Fitting a helical minibinder to a head decoration protein

The site on this head decoration protein mixes greasy and polar chemistry. Leucine and valine side chains lie among acidic residues, a lysine, and loops that offer hydrogen bonds. A binder must cover the nonpolar groups without stranding the charged ones, which give up favorable contact with water when they are buried.

Target sequence: MTTEALTYVDITSGSDEIATTSVTILSGEDLAAAVPIGQVTLSGKFVECDPDATNGSQTPKYITAQAIDATGGDVKAQVYKSGTFDTAQIAFHANFTAAEKLLAFVGTPISLQTQAAAL

Starting binder, 91 residues: SPDWKEMAKEEAKKKLSGPEAKKWIEEDLDSALDEVAGGDMDKFLANPEENVKKIVEKVPGSIDKDKVQDALLDAAVKMELAAKKAKRKAS

Predicted starting complex, target first:
Amino acid sequence: MTTEALTYVDITSGSDEIATTSVTILSGEDLAAAVPIGQVTLSGKFVECDPDATNGSQTPKYITAQAIDATGGDVKAQVYKSGTFDTAQIAFHANFTAAEKLLAFVGTPISLQTQAAAL
Amino acid sequence: SPDWKEMAKEEAKKKLSGPEAKKWIEEDLDSALDEVAGGDMDKFLANPEENVKKIVEKVPGSIDKDKVQDALLDAAVKMELAAKKAKRKAS
């Protein structure tokens, strides 16, 4: 292995494994922190990711960084677009099966880690 | 199942304002939904973009058609998610 560094953004500029982006949360949503969210194809707005949806939001894309109250109308909020997170701290929609949790965020800049159950 | 027409009216109330919009929501939206879907939420949700477009084409010119479209597409999302949640929890 050489001592020369290959430098491009993902190798050398990744000083923070967590990054955020701004999204619009659909009116009526009331989301806790650490909730997977998916993007509705026709509107581009985000809702809690329900794996049984068929409108595009069934695919988890981001995770909420804090509680988001959109009950009074659409809300723009910062959400996590990348990072490594503890699966046990993620508040998955009740419709997620164990298999769907294992596949969540595969192919995205978000990675989940699973901790063994404590005795 | 969810009362999908009331969900559509609730979304329209959030996005539209003024006396003409309020009157249209209260007096005409139910029949507009019936015209495209025959009172059947599943028909409405089978092609929400096209069904909403048909409703928007008949909205009085004094009402903001972009807001009607946004409200009804948002309502369709909420109807779908509510129905799938209820279906999953039913035995």

The binder meets the site mainly through its fifth helix. Each variant below is compared with the parent, the best design up to that point, and mutations always refer to binder residues. All structures and outcomes are computed, and none has been confirmed by experiment.

The first variant combines Lys78→Ile and Leu81→Phe. Lys78 packs against target Leu26 and Ser27 and hydrogen bonds to the serine, including its backbone, while Leu81 rests on target Val47. Predicted binding after these mutations is reduced, and the variant has no reliable placement on the target. Isoleucine cannot supply the lysine's hydrogen bonds and phenylalanine may be too bulky, but the two effects cannot be separated.

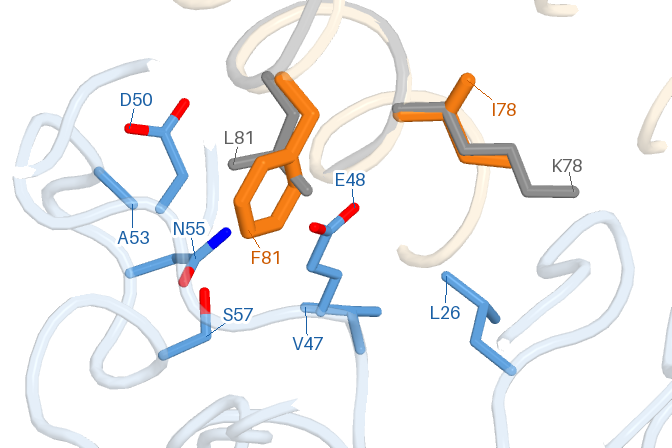
Lys78→Ile and Leu81→Phe, overlaid on the parent's pose near target Leu26 and Val47, with old side chains gray, new ones orange and target residues blue. Here and below, any dashes link polar atoms that lie close in one sampled model; the text counts only contacts that most of the models share.

Lys85→Arg changes a residue with no consistent target contact. With this mutation, the binder is expected to bind much as before. Its placement is uncertain, though keeping the charge at an unengaged position plausibly changes little. The parent stays.

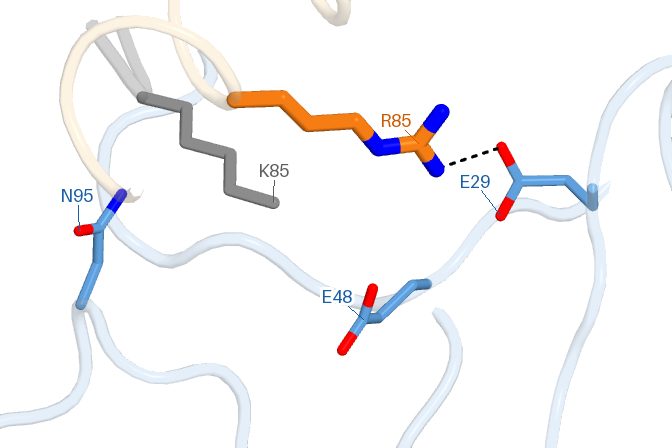
Lys85→Arg, shown with target Glu29, Glu48 and Asn95.

Next, Lys78→Glu is paired with Arg88→Lys. Lys78 is the hydrogen bond partner of target Ser27, whereas Arg88 only grazes target Asn95. Relative to the parent, the pair makes a poorer predicted binder, with no well-defined pose. Reversing the charge at 78 is the more drastic chemistry, but either mutation could be responsible.

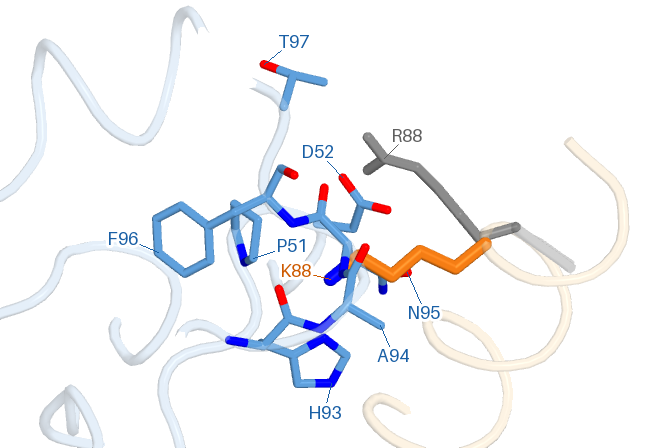
The Arg88→Lys mutation, overlaid on the parent's pose near target Asp52, His93 and Asn95.

Arg88→Leu, on its own, replaces that lightly touching arginine with a shorter, nonpolar side chain. If this mutation is made, binding is predicted to be poorer. No dependable complex emerges, and the faint contact with target Asn95 does not explain the loss.

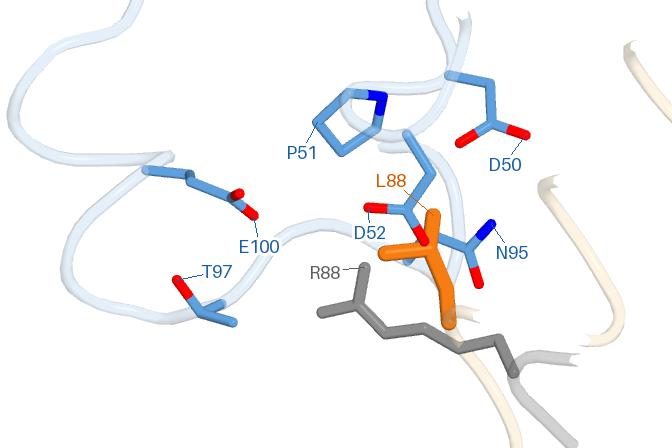
Arg88→Leu, overlaid on the parent's pose near target Asp50, Asp52 and Asn95.

Glu80→Arg and Leu81→His alter two neighbors. Glu80 hydrogen bonds to target Thr54 and Asn55, and Leu81 covers target Val47. Versus the parent, this variant binds worse in the prediction and cannot be placed with confidence. It turns a hydrogen bond acceptor into a donor and makes a greasy contact polar, and either could be costly.

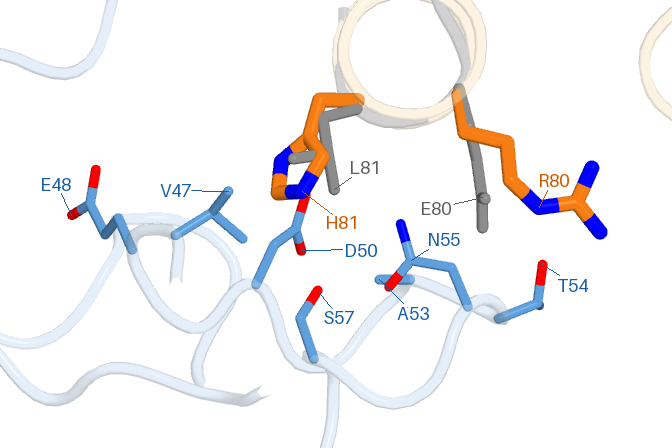
Glu80→Arg and Leu81→His, overlaid on the parent's pose near target Val47, Thr54 and Asn55.

Lys15→Arg acts on the first helix, where the lysine sits close to the like charge of target Lys45. Computed binding after the swap is reduced, and the pose is uncertain. Arginine would preserve any repulsion while adding bulk, which may account for the result.

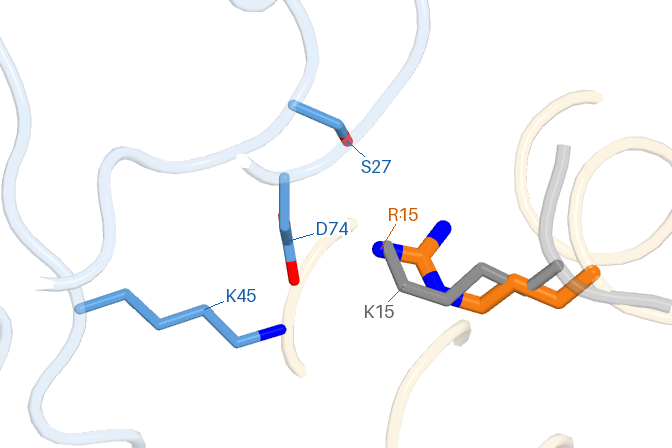
Lys15→Arg, shown with target Ser27, Lys45 and Asp74.

Val77→Asp changes a residue that packs against target Leu26 and Val40. With aspartate here, the binder is predicted to bind less avidly, and it finds no convincing position. A carboxylate pressed against two hydrocarbon side chains would probably shed water without gaining a partner.

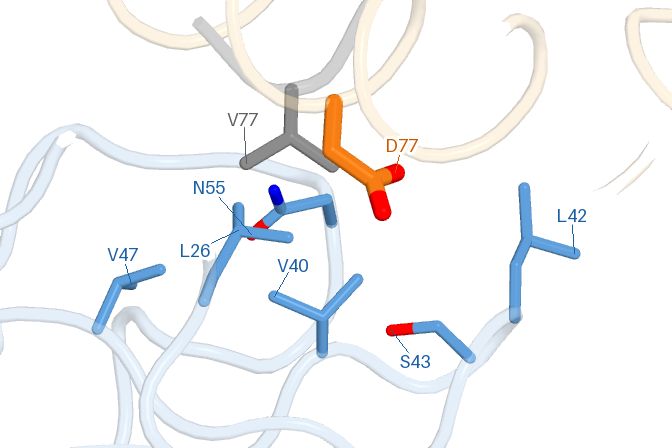
Val77→Asp, shown with target Leu26, Val40 and Val47.

Leu73→Met comes with Lys85→Leu. Leu73 lies against target Leu42, while Lys85 has no regular partner. Relative to the parent, these mutations make a poorer binder in the model. With two changes and no trustworthy pose, the cause remains open.

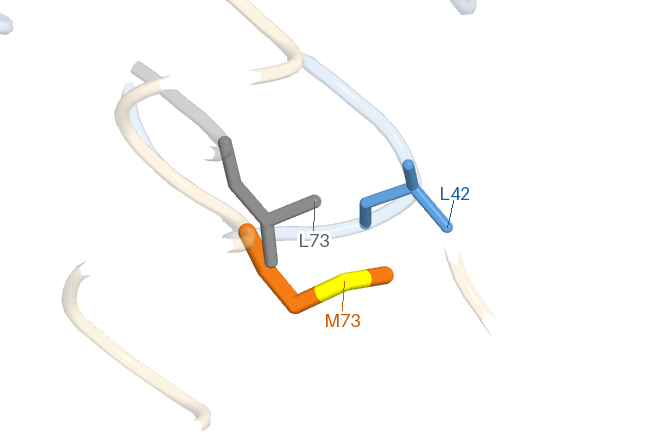
The Leu73→Met mutation, shown with target Leu42.

Lys14→Val changes a first-helix residue that makes no lasting contact with the target. If it is made, binding is expected to be comparable. The valine just brushes target Gly73, and the binder's Glu80 loses its hydrogen bond to the backbone of target Thr54. Position 14 seems peripheral, and the mutation is not kept.

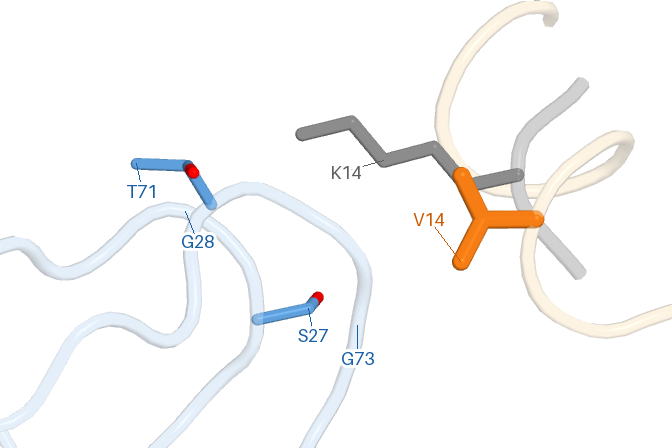
Lys14→Val, shown with target Ser27, Gly28 and Gly73.

Asp74→Asn removes a charge while nearly preserving shape. The binder's Asp74 packs on target Leu26 and forms a salt bridge with target Lys45, but also lies near the target's own Asp74. Versus the parent, the variant is predicted to bind worse, and its pose is unresolved. The salt bridge is apparently worth more than relief from the neighboring negative charge.

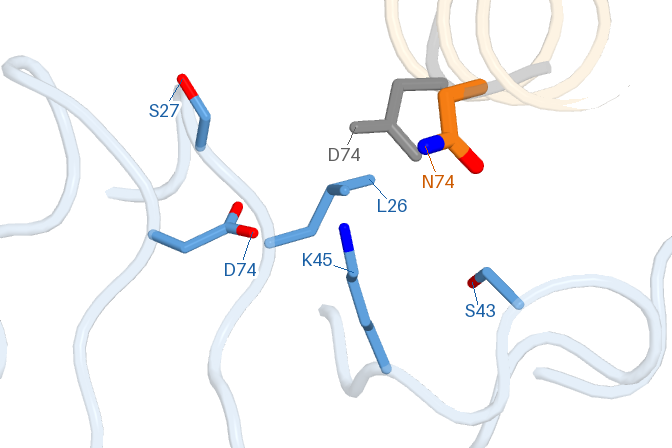
The binder's Asp74→Asn, shown with target Leu26, Lys45 and Asp74.

Glu80→Lys reverses the charge of the residue that hydrogen bonds to target Thr54 and Asn55. Modelled binding after this mutation is reduced, with no reliable placement. Lysine, like the arginine tried here earlier, cannot accept hydrogen bonds through its charged group, which suggests that this loop favors an acceptor.

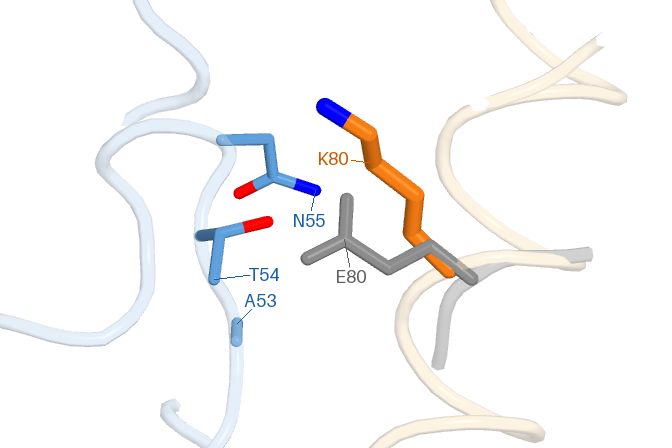
Glu80→Lys, overlaid on the parent's pose near target Ala53, Thr54 and Asn55.

Lys84→Leu replaces a residue that packs against target Asp52 and Ala53 and hydrogen bonds to the backbone of that aspartate. With leucine, the binder is predicted to bind far more avidly. The hydrogen bond disappears, but packing on both residues remains. A compact nonpolar side chain may cover this loop at less cost than a flexible, strongly hydrated lysine, even with acidic groups nearby. This variant becomes the parent.

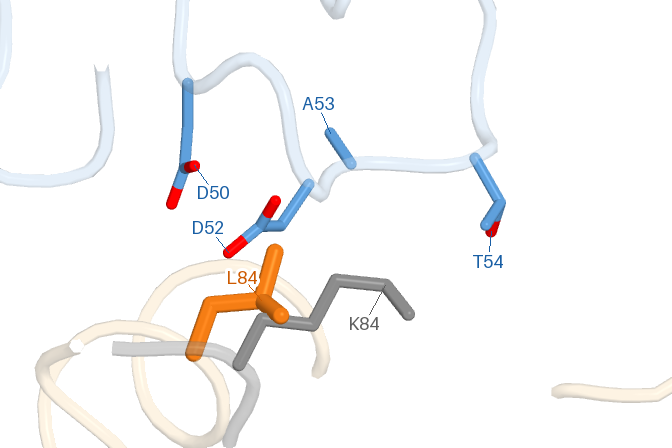
Lys84→Leu, shown with target Asp50, Asp52 and Ala53.

Arg88→Met revisits the arginine that skims target Asn95. Relative to the new parent, it makes a much poorer predicted binder, lacking a clear pose. Leucine and methionine both remove the positive charge, so attraction to the target's acidic loop could matter, although the parent's direct contacts do not establish this.

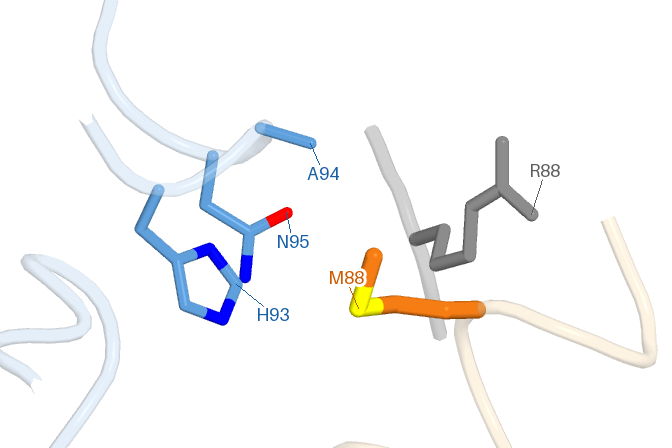
Arg88→Met, shown with target His93, Ala94 and Asn95.

Glu49→Asn shortens and neutralizes a fourth-helix residue that packs against target Leu42. If this mutation is made, binding is expected to be far poorer, and the binder can no longer be placed reliably. Glutamate's extra methylene may be needed to reach the leucine, or asparagine may suit the helix less well.

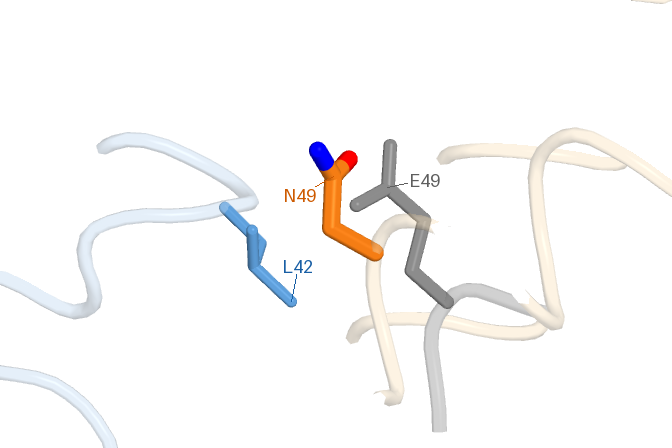
Glu49→Asn, shown with target Leu42.

Lys78→Glu is now tried alone, at the residue that touches target Leu26 and hydrogen bonds to target Ser27. Versus the parent, it binds far worse in the prediction, with no settled pose. This mutation is therefore unfavorable even without a change at 88. Neither glutamate nor isoleucine has a side-chain hydrogen bond donor, a likely requirement here.

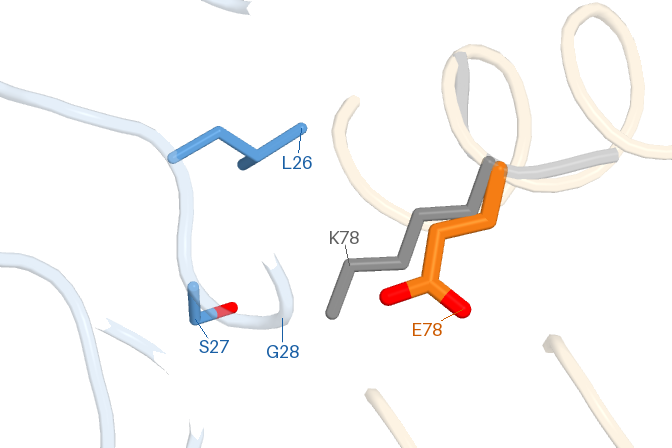
Lys78→Glu, overlaid on the parent's pose near target Leu26, Ser27 and Gly28.

Asp74→Lys puts a positive charge where the binder's aspartate pairs with target Lys45 and sits near target Asp74. Predicted binding after the reversal is greatly reduced, and the placement is doubtful. As with asparagine, the salt bridge cannot form, and lysine may repel its former partner as well.

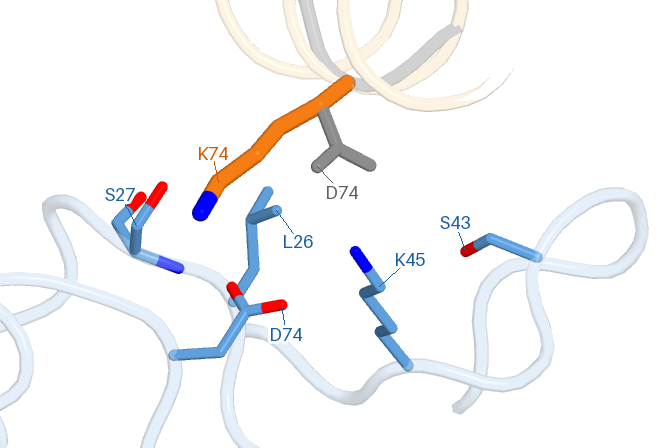
The binder's Asp74→Lys, overlaid on the parent's pose near target Leu26, Lys45 and Asp74.

Leu84→Glu replaces the leucine that covers target Asp52 and Ala53. With glutamate, the binder is expected to bind far less avidly. That packing is lost, and the new carboxylate lies near target Asp50. The binder's Glu80 also loses hydrogen bonds to the backbone of target Thr54 and to Asn55, and its Leu81 leaves target Val47. In exchange, binder Pro48 meets target Leu42 and binder Arg88 forms a salt bridge with target Asp50. Repulsion probably shifts the helix, and of the three residues seen at 84, the predictions favor the uncharged one.

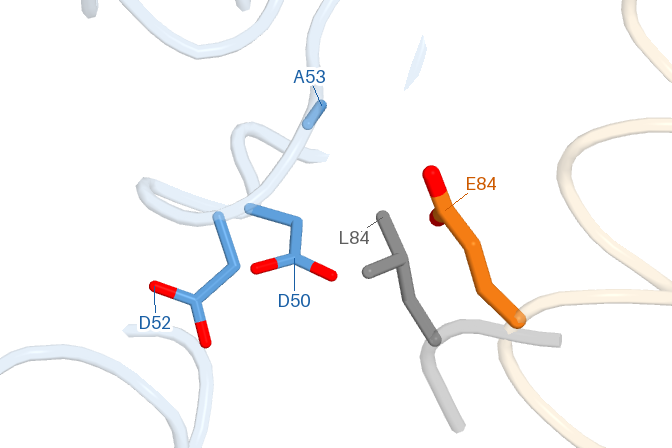
Leu84→Glu, shown with target Asp50, Asp52 and Ala53.

Val59→Ala is combined with Val77→Thr. Val59 sits in a loop without persistent target contact, while Val77 packs against target Leu26 and Val40. Relative to the parent, the pair makes a better predicted binder. Ala59 remains unengaged, and Thr77 keeps the contact with target Leu26 but not Val40. The binder's Pro48 now packs on target Leu42, and its Arg88 pairs with target Asp50. Unlike aspartate, threonine keeps valine's branched shape and neutrality, which may be why it is tolerated. Neither mutation can be credited alone, and both pass into the new parent.

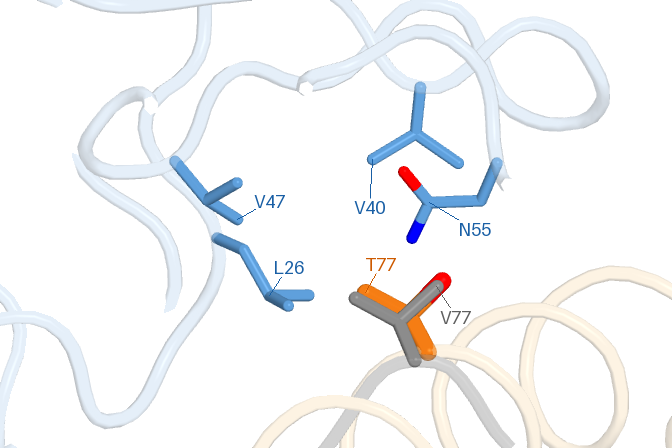
The Val77→Thr mutation, shown with target Leu26, Val40 and Val47.

Leu73→Gln makes the residue resting on target Leu42 polar. If this mutation is made, binding is predicted to be better. Glutamine still packs on that leucine, extends to target Ser43, and hydrogen bonds to the backbone of target Leu42. The binder's Thr77 also gains contact with target Val40. Glutamine's methylenes seem to preserve the packing while its amide adds a bond that neither leucine nor methionine offers. The mutation is kept.

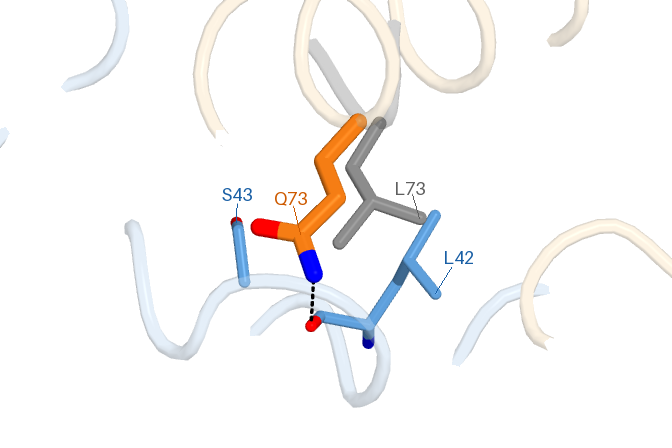
Leu73→Gln, shown with target Leu42 and Ser43.

This variant is the best design overall. It carries Val59→Ala, Leu73→Gln, Val77→Thr and Lys84→Leu, has a confidently modelled interface, and is predicted to bind far better than the starting design.

Final sequence: SPDWKEMAKEEAKKKLSGPEAKKWIEEDLDSALDEVAGGDMDKFLANPEENVKKIVEKAPGSIDKDKVQDALQDAATKMELAALKAKRKAS

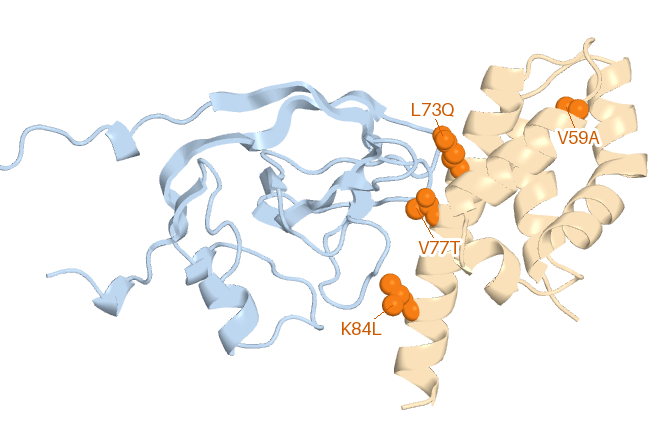
The final complex, with the target pale blue, the binder pale orange and the side chains that differ from the start as orange spheres.

For this target, the predictions favor a helix with nonpolar packing and a few well-placed polar groups. Binder position 84 does best with leucine, lying over target Asp50, Asp52 and Ala53. Position 77 suits a small, neutral, branched side chain against target Leu26 and Val40. Position 73 favors glutamine, which both packs on target Leu42 and bonds to its backbone, while binder Pro48 and Glu49 also rest on that leucine.

The favored polar contacts are acids at binder positions 70 and 74 for target Lys45, although 70 was never varied, a lysine donor at 78 for target Ser27, and a glutamate acceptor at 80 for target Asn55. Arg88 also appears worth keeping, even though its salt bridge is not among the final contacts. The predictions argue against neutralizing or reversing the charge at 74, reversing it at 78 or 80, placing an acid at 77 or 84, making 88 nonpolar, swapping Glu49 for asparagine, or enlarging Lys15 to arginine.